The target is glutaminase from Frondihabitans.

Target sequence: MTDASGDSADSAQPAIDPAQAAADLERLLRATVERLDASGARDEALGEVRLPRGFGPFKTSVQIAPVGRAWRLGILLVTSDARLFRVGRITRATETGRPQSLSLSVEQRRAERVAATKGHFAEGEVVNFEYEAIALDPESLARGDGSLSIDGSRVVLAWNSPGDRRDLAAYLDEMFVLLFDS

Starting minibinder sequence: MFKKFIEKFKKASSSMRSILVYILILDIELDLYPKEEVEKVFDKLIEISKDDEEFAKWLEEQKEEVLKLYEQ

All structures and binding outcomes here are predictions drawn from modeled interfaces, not measurements.

## Round 1: M16I/L69E

The parent, meaning the best design so far, is the starting sequence. Its M16, in helix 2, packs against the target's Y171, E174, M175 and L178, while its L69, in helix 4, only grazes target S103, S105, V106 and R109. Does M16I/L69E increase predicted binding, decrease it or leave it unchanged?

It decreases it. The binder shifts, and I16 reaches only E174 and M175. E69 forms a salt bridge with R109 and a backbone hydrogen bond to S105. The reduced packing at 16 may outweigh these gains, but the swaps cannot be judged separately.

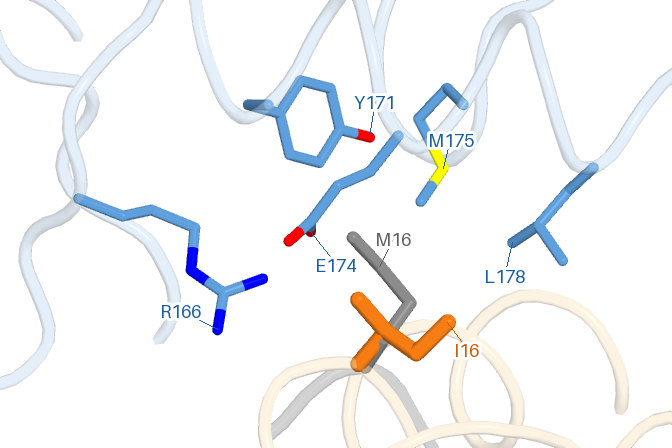
M16I near target Y171, E174, M175 and L178, with the old side chain gray, the new one orange and target residues blue. Throughout, dashed lines are the polar contacts of just the one model drawn; only those that persist from model to model count as bonds in the text.

## Round 2: I23F

Binder I23, in helix 2, rests against target G74 and M175. Would you keep I23F or drop it?

Drop it; predicted binding suffers badly. F23 touches the same residues, so the contacts do not explain the loss. A rigid aromatic ring may be too bulky this close to the target's backbone.

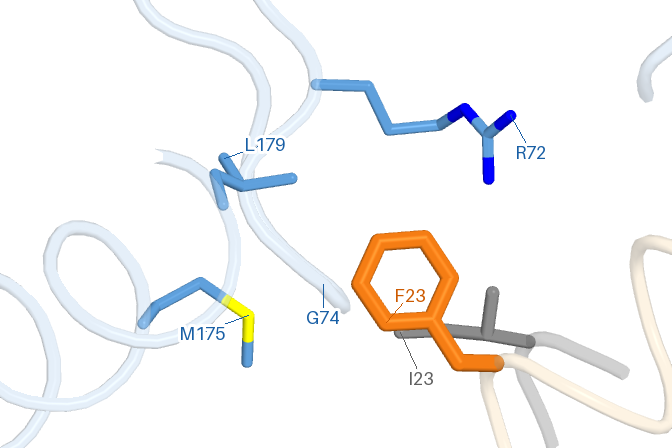
I23F beside target R72, G74, M175 and L179.

## Round 3: D31G

Binder D31, in helix 2, forms a salt bridge with target R92. Should D31G go forward into affinity maturation?

No; it is predicted to undermine binding. G31 makes no lasting contact, the binder shifts, and the backbone hydrogen bond from its L30 moves from target R113 to R92. Losing the charge pair is a likely cause, and glycine may also loosen the helix.

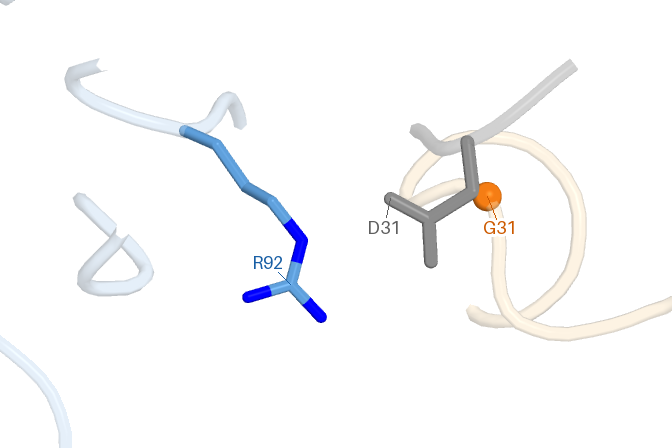
D31G next to target R92.

## Round 4: I23S

The parent still has I23 against target G74 and M175. Does I23S confer improved recognition of the target?

Yes, predicted recognition improves, and this variant becomes the parent. S23 only brushes G74, but other binder residues engage: L20 packs against M175, S13 hydrogen-bonds to the backbone of the interface at E174, and L69 makes a backbone hydrogen bond with S103. Binder M16 loses L178. Taken with I23F, this suggests that a small residue at 23 lets the helix settle better.

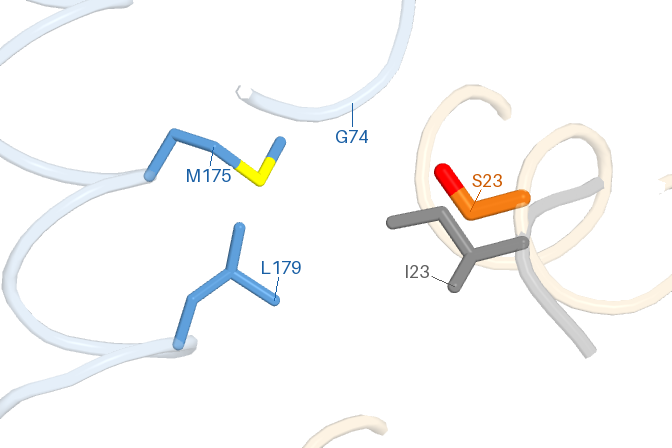
I23S beside target G74, M175 and L179.

## Round 5: L30Q

Binder L30, in helix 2, lies against target I90, T91, R92 and V126, and its backbone hydrogen-bonds to R113. Would L30Q be preferred over the parent for engaging the target?

No, the parent is predicted to bind far better. Q30 keeps I90, T91 and the backbone bond but loses R92 and V126. Its amide finds no hydrogen-bond partner, so the likely cost is that of placing a polar group against a largely nonpolar surface.

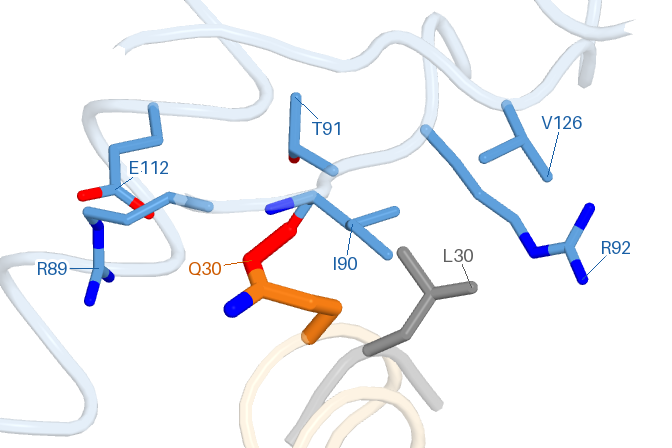
L30Q among target R89, I90, T91, R92, E112 and V126.

## Round 6: Y22L/L30A

Binder Y22, in helix 2, packs against target I75 and W159, and L30 still covers target I90, T91, R92 and V126. With Y22L/L30A, does predicted binding rise, fall or stay the same?

It rises, and both swaps pass into the parent. L22 keeps I75, while A30 keeps I90, T91 and the backbone bond to R113. Binder S23 now packs against G74 and hydrogen-bonds to R72, and binder L26 reaches V87, although S18 and L20 lose their packing on target W159 and L178, respectively. Smaller side chains may seat the middle of the helix more closely, but neither swap can be credited alone.

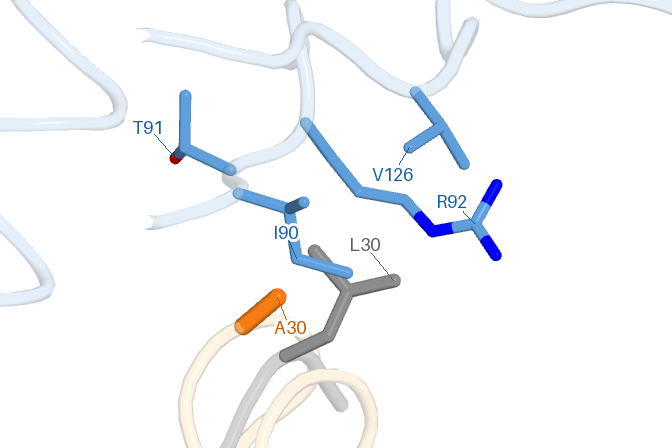
L30A facing target I90, T91, R92 and V126.

## Round 7: A12L/E29R

Binder A12, in the loop before helix 2, touches target L178. Binder E29, within that helix, packs against target R109 and forms a salt bridge with it. Is A12L/E29R one to keep or to drop?

Drop it; modeled binding suffers. L12 still touches L178, but R29 has little contact with R109. New contacts appear elsewhere, while binder S13 and S15 lose hydrogen bonds to target E174 and R166. Replacing a charge pair with like charges is a plausible cause, though A12L may contribute.

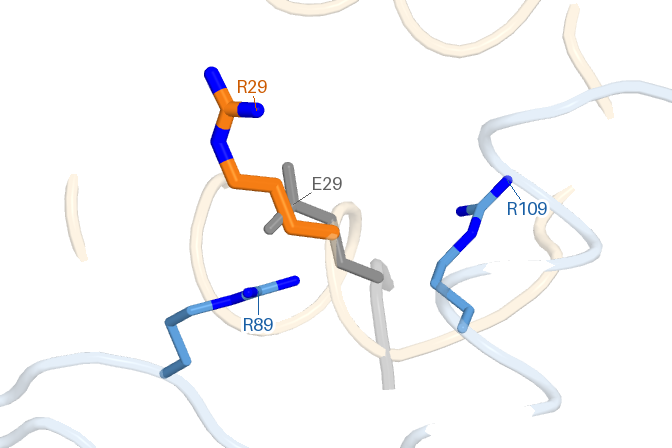
E29R near target R89 and R109.

## Round 8: M16V

Binder M16 now lies across target R166, Y171, E174 and M175. Does M16V belong in the next stage of affinity maturation?

No; it is expected to weaken binding severely. V16 reaches only E174 and M175, as I16 did, and binder A12, L20 and S23 lose their respective packing on L178, M175 and G74, though L20 picks up L178. Methionine's long, flexible chain seems to span this site in a way that shorter, beta-branched residues cannot.

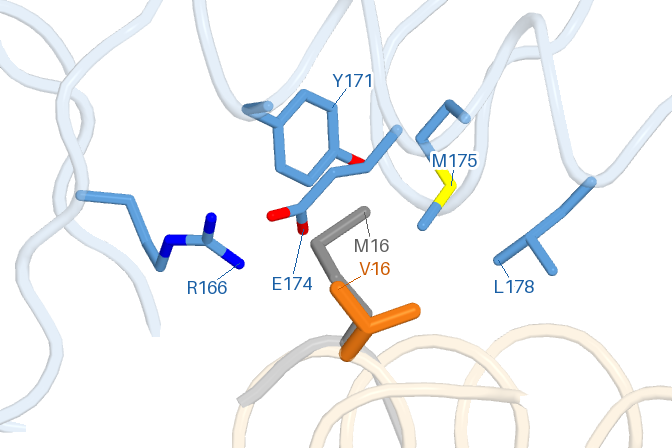
M16V facing target R166, Y171, E174, M175 and L178.

## Round 9: I19W/D31E

Binder I19, in helix 2, sits among target G74, I75, W159, Y171 and M175. Binder D31 packs against target R92, forms a salt bridge with it and makes a backbone hydrogen bond to R113. Does I19W/D31E improve recognition?

No, predicted recognition worsens sharply. E31 preserves the aspartate's contacts, whereas W19 trades G74 and M175 for L157 and R166. Crowding by the large indole is the likelier explanation, although the pair does not isolate it.

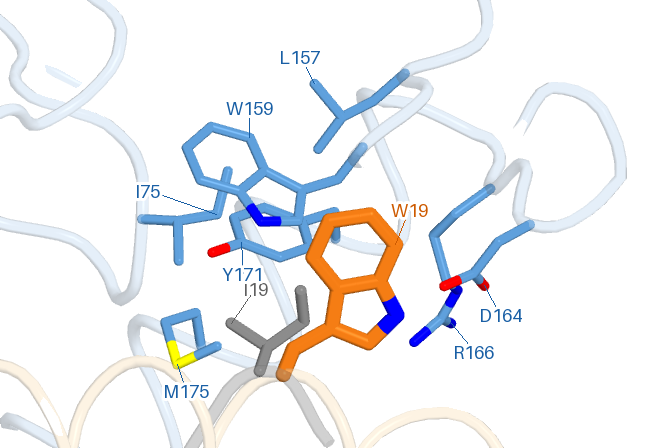
I19W among target I75, L157, W159, D164, R166, Y171 and M175.

## Round 10: I19A

Binder I19 remains nestled against target G74, I75, W159, Y171 and M175. Would you choose I19A over the parent?

Yes, it is predicted to bind better and becomes the new parent. A19 still touches I75, W159 and Y171. Hydrogen bonds appear from binder S13 to target R166, from S18 to D164, and between the S23 backbone and R72, while binder L69 loses its packing on S105. A methyl group probably preserves nonpolar contact while letting these neighbors approach their partners.

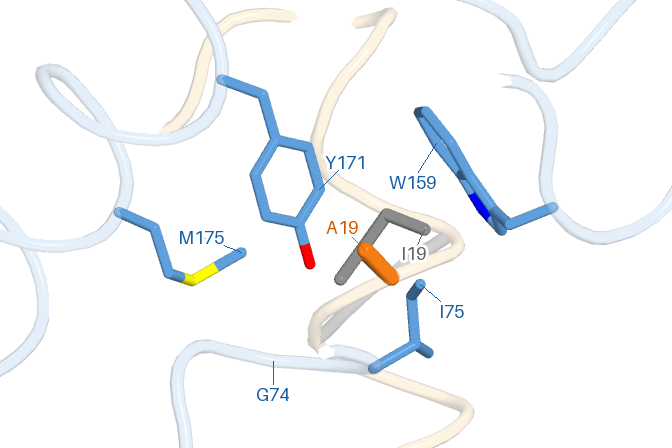
I19A among target G74, I75, W159, Y171 and M175.

## Round 11: A30M

Binder A30 touches target I90, and its backbone hydrogen-bonds to R113. Is predicted binding with A30M increased, decreased or unchanged?

It is essentially unchanged, so the parent stays. M30 extends to T91, R92 and V126, and binder D31 gains a salt bridge with R113. However, binder A12 loses L178 and S23 loses its backbone bond to R72. The site appears to accept a flexible nonpolar chain, with gains and losses roughly canceling.

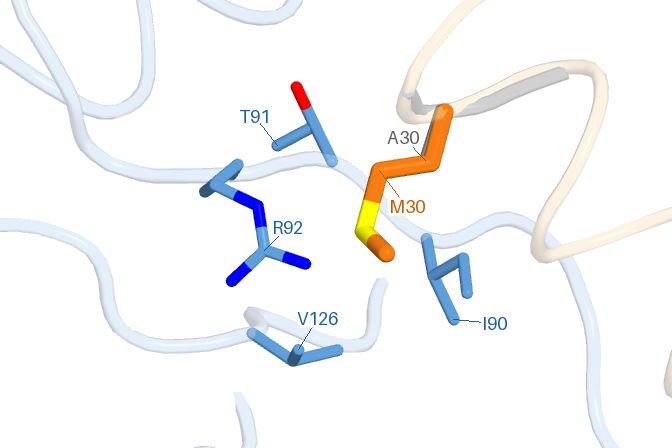
A30M facing target I90, T91, R92 and V126.

## Round 12: A19N

Binder A19 packs against target I75, W159 and Y171. Would you retain A19N or discard it?

Discard it; predicted binding suffers. N19 hydrogen-bonds to R166 and keeps I75 and Y171, but it loses W159, and binder S18 loses its bond to D164. A larger, polar side chain seems to suit this hydrophobic spot less well than alanine, even with a hydrogen-bond partner.

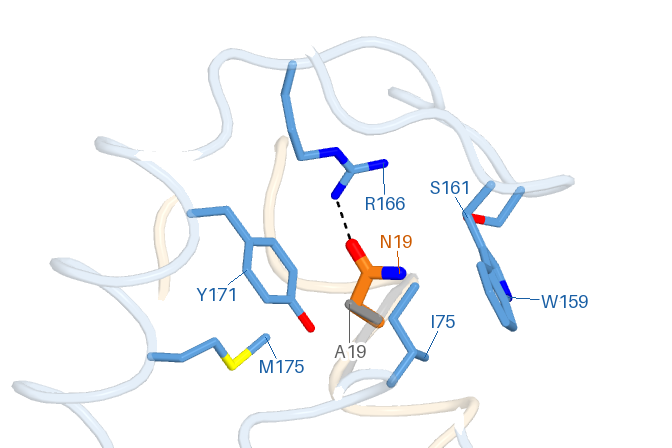
A19N among target I75, W159, S161, R166, Y171 and M175.

## Round 13: A12T/L20D

Binder A12 rests on target L178, and binder L20, in helix 2, on target M175. Should A12T/L20D advance to affinity maturation?

No; it is predicted to undermine binding heavily. Both new residues merely graze L178. Binder S13 loses its bond to R166, and S23 loses its packing on G74 and backbone bond to R72. A carboxylate beside the hydrophobic M175 and L178 is the likelier culprit, but threonine's share is unknown.

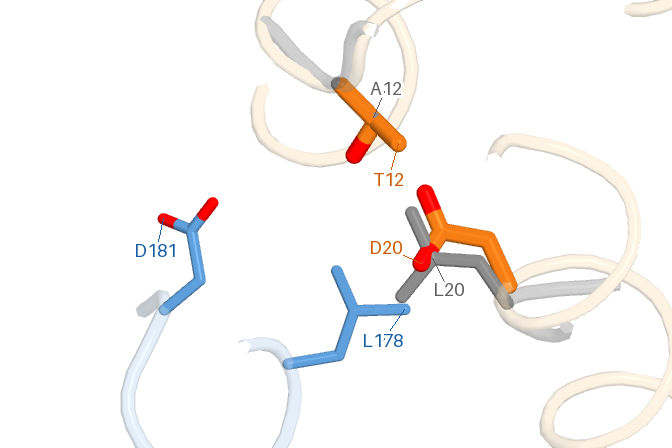
A12T/L20D near target L178 and D181, with the old binder laid onto the new pose.

## Round 14: L32F

Binder L32, in the loop after helix 2, lies against target R109. Does L32F give better recognition of the target?

No; predicted recognition is about the same, and the parent is retained. F32 contacts both R109 and R113, and binder D31 gains a salt bridge with R113. Aromatic rings can pack well against arginine, but the contacts do not explain why these additions bring no benefit.

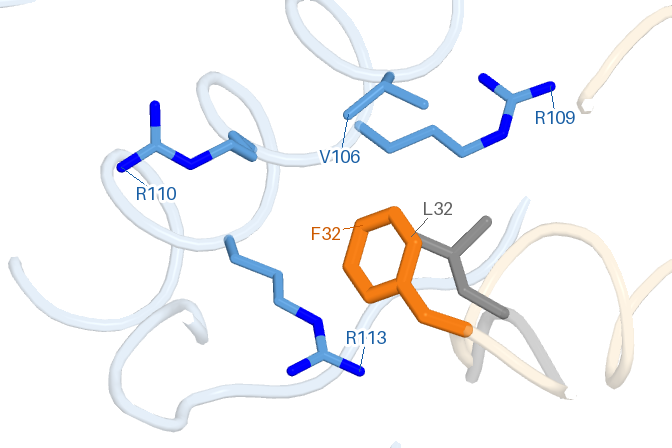
L32F near target V106, R109, R110 and R113.

## Round 15: L26Q/A30I

Binder L26, in helix 2, packs against target V87 and I90. Binder A30 also touches I90 and makes its backbone bond to R113. Would L26Q/A30I be preferred over the parent?

No, the parent is predicted to bind better. Q26 gives up V87 and hydrogen-bonds to R72 and the G74 backbone, while binder S23 loses its bonds to R72. I30 reaches R92 and V126 but loses the R113 bond. Glutamine may simply take over serine's partner, and branched isoleucine may disturb the backbone; either could account for the decline.

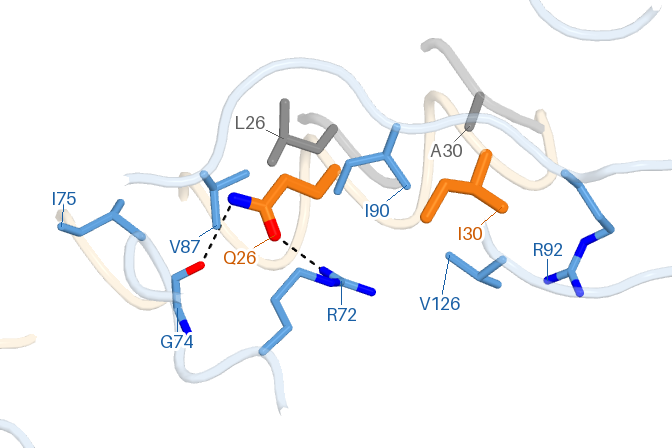
L26Q/A30I among target R72, G74, I75, V87, I90, R92 and V126.

## What the target wants

The best design is the round 10 variant, which carries I19A/Y22L/S23 in place of I23/L30A and is predicted to bind far better than the start.

Final sequence: MFKKFIEKFKKASSSMRSALVLSLILDIEADLYPKEEVEKVFDKLIEISKDDEEFAKWLEEQKEEVLKLYEQ

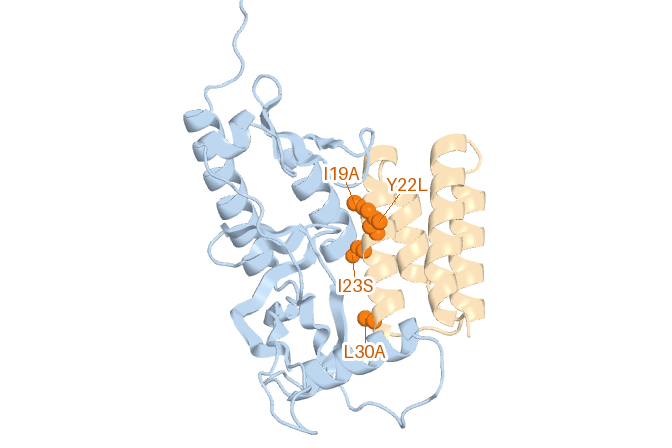
The whole final complex, with the target pale blue, the binder pale orange and side chains that differ from the start as orange spheres.

The predictions favor a binder whose helix 2 carries most of the interface, with small residues at key points along it. Alanine suits binder position 19, against target I75, W159 and Y171, and serine suits 23, by target G74 and R72. Alanine or methionine serves at 30, beside target I90. Methionine is favored at 16 for its reach from target R166 to M175. Leucines at 20, 22 and 26 cover target M175, I75 and V87/I90, although none was changed alone.

Polar contacts flank this core. Binder S13, S15 and S18 hydrogen-bond around target W159, D164, R166 and E174, while the acidic D27, E29 and D31 meet target R72, R109 and R92. Position 32 accepts leucine or phenylalanine.

The predictions disfavor short, branched residues at 16, an aromatic ring at 23, amides at 19 or 30, and glycine at 31. Evidence from paired swaps also cautions against tryptophan at 19, aspartate at 20 and arginine at 29.